Side-chain preferences of a minibinder against a Methanogenium acylphosphatase

A phenylalanine sits in a loop near the C-terminus of the target, an acylphosphatase from Methanogenium. The site around it includes a short strand and a helix rich in basic residues. The binder is a helical protein of 87 residues, and all structures and binding effects described here are inferred by computation rather than observed.

Target sequence: MERDATGVLQRTVGIIVTGRVQHVGFRACVKKTAQNLAVTGVVMNLPDGTVSIRATAEPVILEKFVSLLYSCPRALVRDVRIADETDCVFDGFSIVFAE

Starting binder: NNLSSSGKYDERKNKKKQAKFMRALMKLERKMEAGKPSPEDYYKLANALMDLEQAGVAEELLKELMKNPKYREAMEKAEKLIKEILQ

In silico complex, binder last:
């Protein structure tokens, strides 16, 4: 549901982060950043060296969340791709296993 | 000093974090006894422990748990996973 009719609409996005983002503490930084902003969702390392995030929050909060990912220490974020996804409810923000 | 200006709401949220941690730990222990733990089980415990540590409320609970050797392996593996995540 990609609606902006209520002004309180939560949106779920998929985010793929490219760069030097694995084995540098990036997932922990993502989780802490999300918790500080009350963003819910999940983060995981993908086999191709990227990091996948699914995140739910108000659109303005998601913009801030994405901008703060570039500030994670030890990581070098080269690119962030974002796509709307089907709305999803998450219990907090978690680092999950990629199968 | 883990006192905050949000006092009462933090206390309720911390109790929920402790309960979630205990459920994850007990579930993992049961699956380890059955020989069927999965990577997801370890990640659930690791996330719950990270949340307790971030909130500053892990110390007292962990002291009680370490008295029971039943949970020692699960805790050691969760701590190792957290170190890997932080590296």
């Amino acid at each position: 549901m990609e609606r902006d009719a209520t002004g309180v609409l939560q949106r779920t996005v998929g985010i793929i982060v490219t760069g030097r983002v694995q084995h540098v503490g990036f997932r922990a930084c993502v989780k802490k950043t999300a918790q500080n902003l009350a963003v819910t969702g999940v983060v995981m390392n993908l086999p191709d060296g990227t990091v996948s995030i699914r995140a739910t929050a108000e659109p303005v909060i998601l913009e801030k969340f994405v901008s703060l990912l570039y500030s994670c220490p030890r990581a070098l974020v080269r690119d962030v791709r974002i796509a709307d996804e089907t709305d999803c409810v998450f219990d907090g923000f978690s680092i999950v296993f990629a199968e | 000093n883990n006192l905050s200006s949000s006092g009462k709401y933090d206390e309720r949220k911390n109790k929920k974090k402790q309960a979630k941690f205990m459920r994850a730990l007990m579930k993992l222990e049961r699956k380890m006894e059955a020989g069927k733990p999965s990577p997801e089980d370890y990640y659930k415990l690791a996330n719950a422990l990270m949340d307790l540590e971030q909130a500053g409320v892990a110390e007292e609970l962990l002291k009680e748990l370490m008295k029971n050797p039943k949970y020692r392996e699960a805790m050691e593996k969760a701590e190792k996973l957290i170190k890997e995540i932080l590296q």

Initially, binder helix 2 lies across the target's Lys31, Gln35 and Ser94 to Phe97, with further contacts from helices 1 and 4. Every swap is made in the binder, and each mutant is compared with its parent, the best design so far.

The first mutant has valine in place of Tyr43, a helix 2 residue resting against the target's Ile95, Val96 and Phe97. The predicted outcome for engagement is essentially no change. Val43 keeps only Phe97, but binder Leu81 and Ile85 now reach that ring too, which may compensate. The parent is retained.

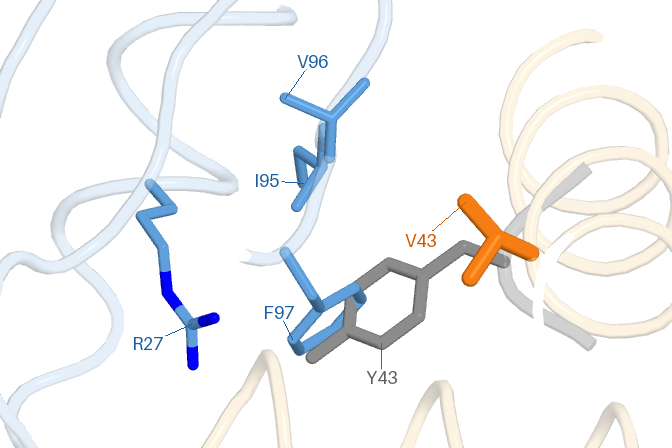
Valine (orange) in place of Tyr43 (gray), with target Arg27, Ile95, Val96 and Phe97 in blue. Here and below, any dashes link polar atoms that lie close in one sampled model; the text goes by what most predictions agree on, which may be fewer bonds.

With tyrosine in place of Glu40, which grazes target Phe97 from helix 2, the binder is expected to bind far less strongly. No reliable pose emerges, so crowding by the larger ring is only a conjecture.

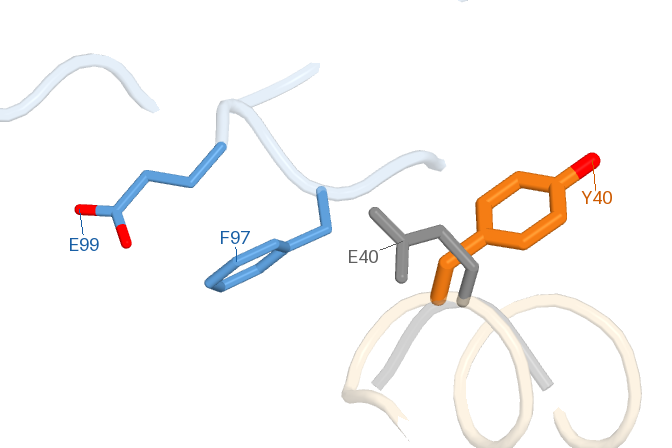
Tyrosine in place of Glu40, with target Phe97 and Glu99.

Next comes isoleucine in place of Gln54, a helix 2 residue that brushes target Lys32. Its modelled binding is stronger than the parent's. Ile54 lies against the target's Lys31, Lys32 and Gln35, whose polar tips sit on hydrocarbon stems that plausibly suit a nonpolar neighbour. This mutant becomes the parent.

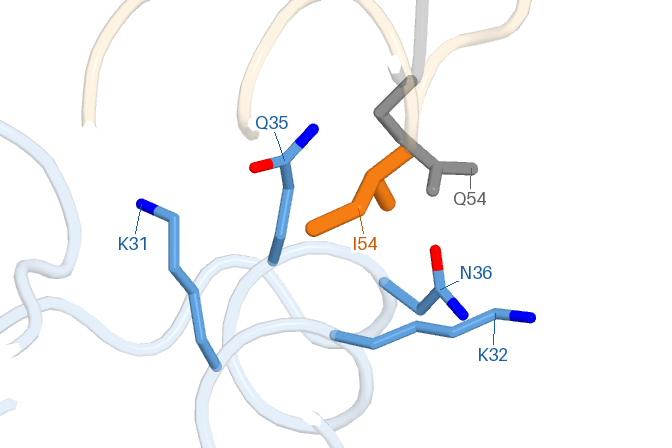
Isoleucine in place of Gln54, with target Lys31, Lys32, Gln35 and Asn36.

Methionine in place of Ile85 alters a helix 4 contact with target Ala28, Ile95 and Phe97. Computed engagement is about the same. Met85 keeps the latter two partners, suggesting that another hydrophobic shape can serve, but the swap is not carried forward.

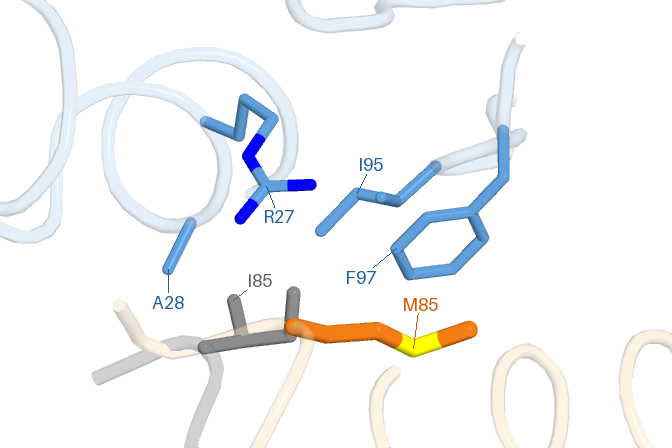
Methionine in place of Ile85, with target Arg27, Ala28, Ile95 and Phe97.

Serine in place of Ile54 and glutamine in place of Ile85 change the residues covering target Lys31, Lys32 and Gln35, and Ala28, Ile95 and Phe97, respectively. So edited, the binder is predicted to bind far less strongly, and its placement is uncertain. Losing two hydrophobic side chains may be responsible, though neither swap is isolated.

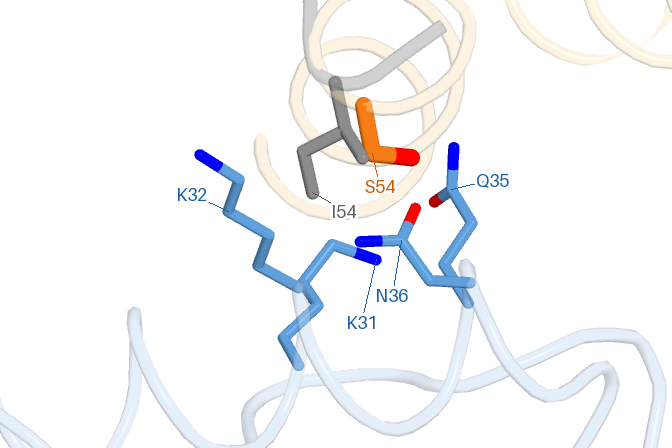
Serine in place of Ile54, overlaid on the parent's pose, with target Lys31, Lys32 and Gln35.

Another helix 2 mutant has leucine in place of Met50, which touches target Ala28, Lys31 and Ile95, and histidine in place of Asp51, which forms a salt bridge with target Lys31 and a backbone hydrogen bond to Gln35. Its computed binding is far weaker, without a dependable pose. Loss of the charge pair is a plausible but unproven cause.

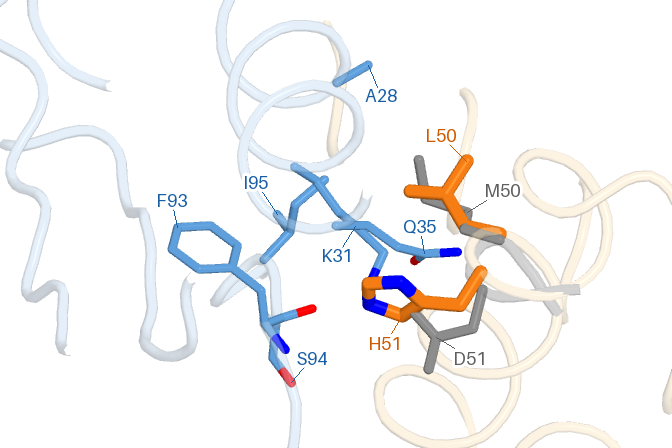
Leucine and histidine in place of Met50 and Asp51, overlaid on the parent's pose, with target Ala28, Lys31, Gln35 and Ile95.

Threonine in place of Ile54, against target Lys31, Lys32 and Gln35, is paired with glutamine in place of Ala55, which skims Gln35. The predicted outcome is no real change, and the parent stays. Neither new residue makes a lasting contact, but binder Pro39 and Tyr43 regain contacts along target Ile95 to Phe97, perhaps offsetting the loss.

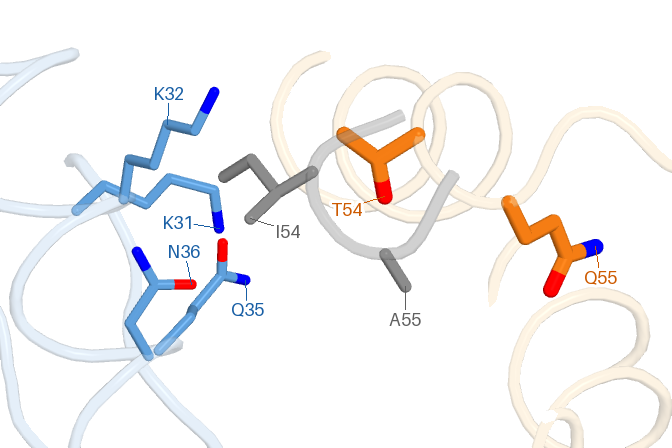
Threonine and glutamine in place of Ile54 and Ala55, with target Lys31, Lys32 and Gln35.

Given asparagine in place of Tyr43, which in this parent touches only target Phe97, the binder is expected to bind much less strongly. Asn43 still meets the ring, but a small amide probably covers it poorly. Elsewhere, binder Lys20 loses its salt bridge and hydrogen bond to target Asp91, and binder Met50 leaves target Ile95.

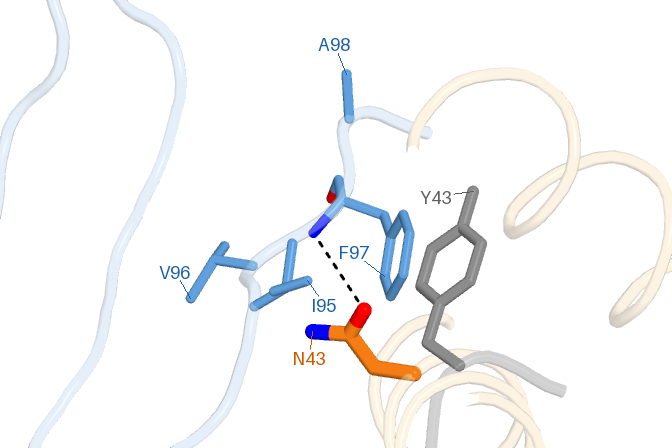
Asparagine in place of Tyr43, with target Ile95 to Ala98.

The next mutant combines leucine in place of Ala46, which just reaches target Phe97 from helix 2, with isoleucine in place of Leu81, which leans on it from helix 4. Its modelled binding is far weaker. No trustworthy pose is found, and either swap could disturb the fit around the ring.

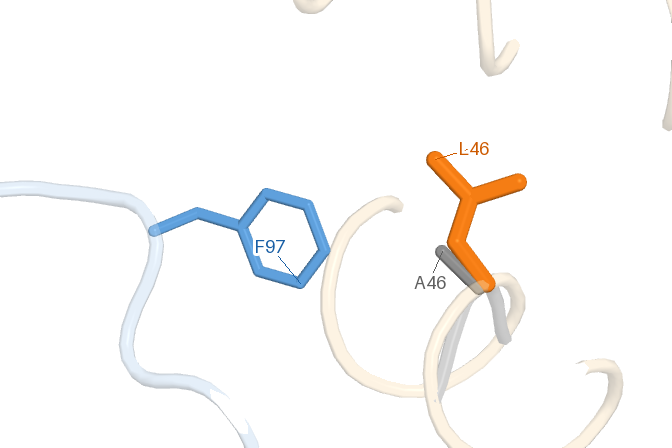
Leucine in place of Ala46, overlaid on the parent's pose, with target Phe97.

Alanine in place of Asp51, the partner of target Lys31 and Gln35, accompanies glutamate in place of Leu86, whose helix 4 backbone bonds to target Arg74. The predicted outcome is a large loss, with no settled pose. Both mutants lacking Asp51 thus fare badly, which hints that its salt bridge matters, although each carries a second swap.

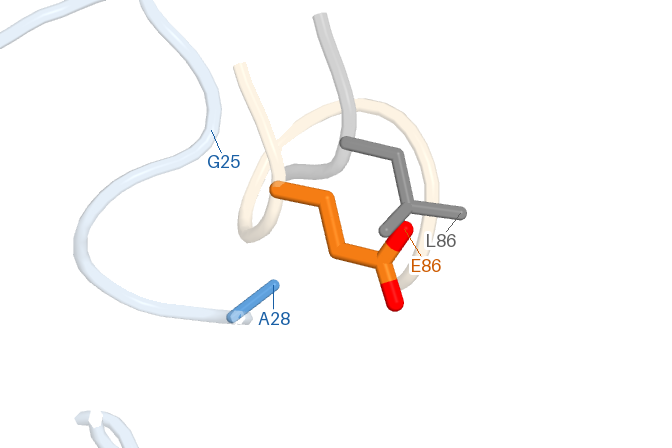
Glutamate in place of Leu86, overlaid on the parent's pose, with target Gly25 and Ala28.

Tyrosine in place of Asn47 changes a helix 2 residue that touches target Ser94 and hydrogen-bonds to the backbone of Ile95. This binder is expected to bind far less strongly and cannot be placed reliably. A bulky ring probably cannot reproduce the compact amide's bond to the strand.

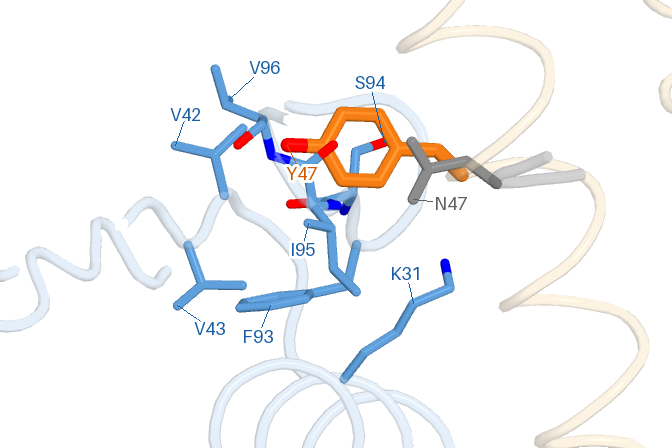
Tyrosine in place of Asn47, overlaid on the parent's pose, with target Lys31, Ser94 and Ile95.

Leucine in place of Ala46, at the edge of target Phe97, is now assessed alone. Its computed binding is far weaker, again without a credible pose. This swap is therefore sufficient for a loss like that of the earlier pair, probably because there is little room here.

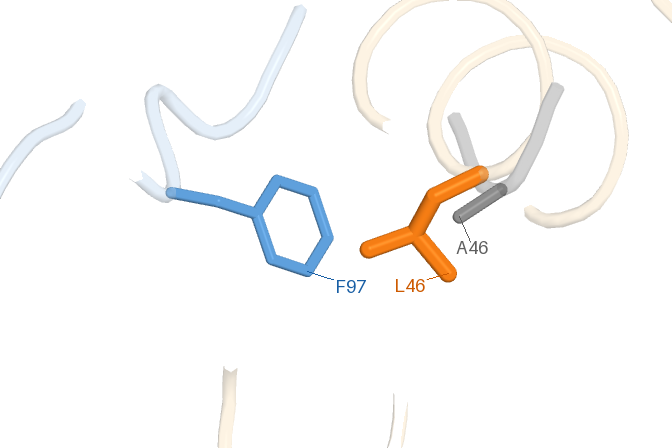
Leucine in place of Ala46, overlaid on the parent's pose beside target Phe97.

For glutamate in place of Tyr43, the neighbour of target Phe97, the predicted outcome is a large loss. The pose is unresolved, but the tolerance of valine and the cost of asparagine and glutamate suggest that this position needs nonpolar surface.

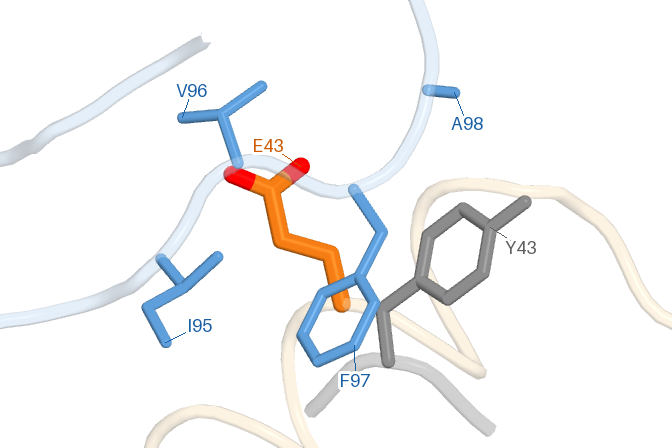
Glutamate in place of Tyr43, overlaid on the parent's pose, with target Ile95 to Ala98.

Lysine in place of Pro39, a helix 2 residue with no stable contact in the parent, comes with leucine in place of Met50, which meets target Ala28, Lys31 and Ile95. With both, the binder is predicted to bind more strongly. The pose shifts, with Lys39 lying against target Phe97 and Leu50 keeping Ala28 and Lys31. Binder Tyr43 regains target Ile95 and Val96, and binder Asn47 bonds to target Lys31, while the links to target Asp91 disappear. Better seating of helix 2 may explain the gain, which belongs to the pair. This mutant becomes the parent.

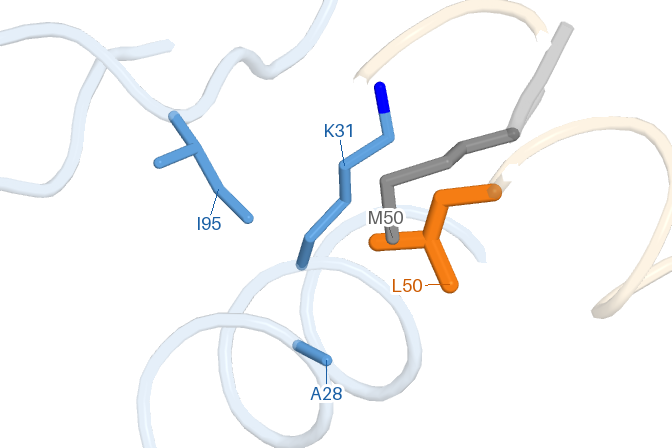
Leucine in place of Met50, with target Ala28, Lys31 and Ile95.

A further mutant has phenylalanine in place of Tyr9, a helix 1 residue without a persistent contact, and proline in place of Lys39, which touches target Phe97. Its modelled binding is far weaker. Neither new residue holds the target, binder Tyr43 loses target Ile95 and Val96, and binder Leu50 loses target Ala28. Lys39 may help seat the helix, but an effect at position 9 cannot be excluded.

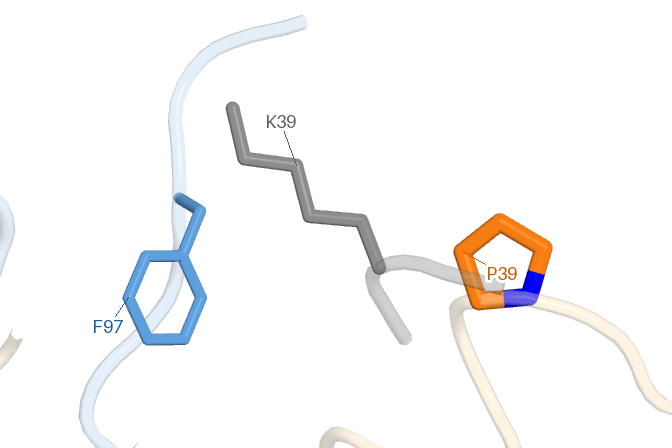
Proline in place of Lys39, with target Phe97.

Histidine in place of Tyr43, which spans target Ile95 to Phe97, is combined with isoleucine in place of Leu81, now without a regular contact. The predicted outcome for engagement is a loss. Both new residues touch target Phe97 in a shifted pose, but binder Lys39 leaves that ring and binder Asn47 loses its bond to target Lys31. The smaller, more polar histidine may cover the patch less well, though the swaps are not separated.

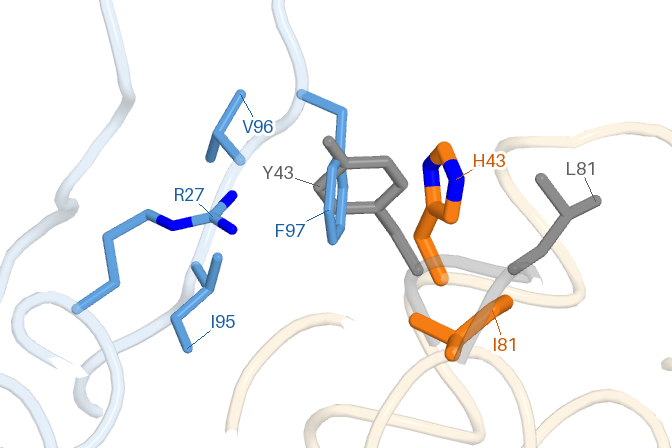
Histidine and isoleucine in place of Tyr43 and Leu81, with target Arg27, Ile95, Val96 and Phe97.

The best design carries lysine in place of Pro39, leucine in place of Met50 and isoleucine in place of Gln54. It is predicted to bind far better than the starting design, with a confidently modelled interface.

Final binder: NNLSSSGKYDERKNKKKQAKFMRALMKLERKMEAGKPSKEDYYKLANALLDLEIAGVAEELLKELMKNPKYREAMEKAEKLIKEILQ

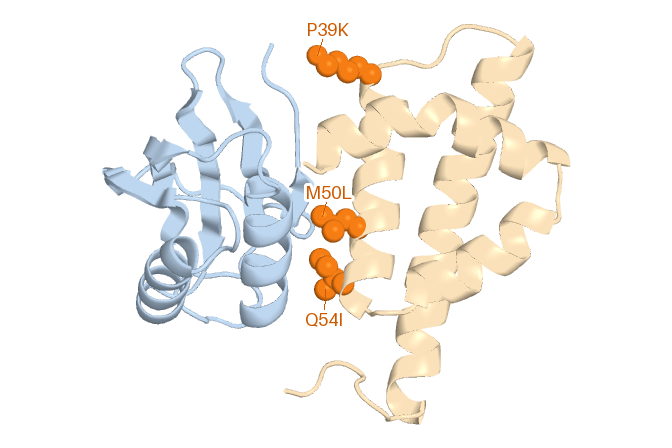
The final complex, with the target pale blue, the binder pale orange and the changed side chains as orange spheres.

The predictions favor an interface carried by binder helix 2. At one end, Lys39, Glu40 and Tyr43 gather around target Phe97, with position 43 best served by nonpolar surface and position 46 by a small side chain. In the middle, they favor a compact amide at 47 to bond with the backbone of target Ile95, and probably an acid at 51 to pair with target Lys31. Aliphatic residues at 50 and 54 suit the target's Ala28 and lysine stems, although threonine at 54 is tolerated alongside glutamine at 55. The binder's C-terminal end adds backbone hydrogen bonds to target Arg27. The predictions disfavor bulky replacements at 40, 46 and 47, small polar or acidic residues at 43, and polar swaps at 54 and 85 together.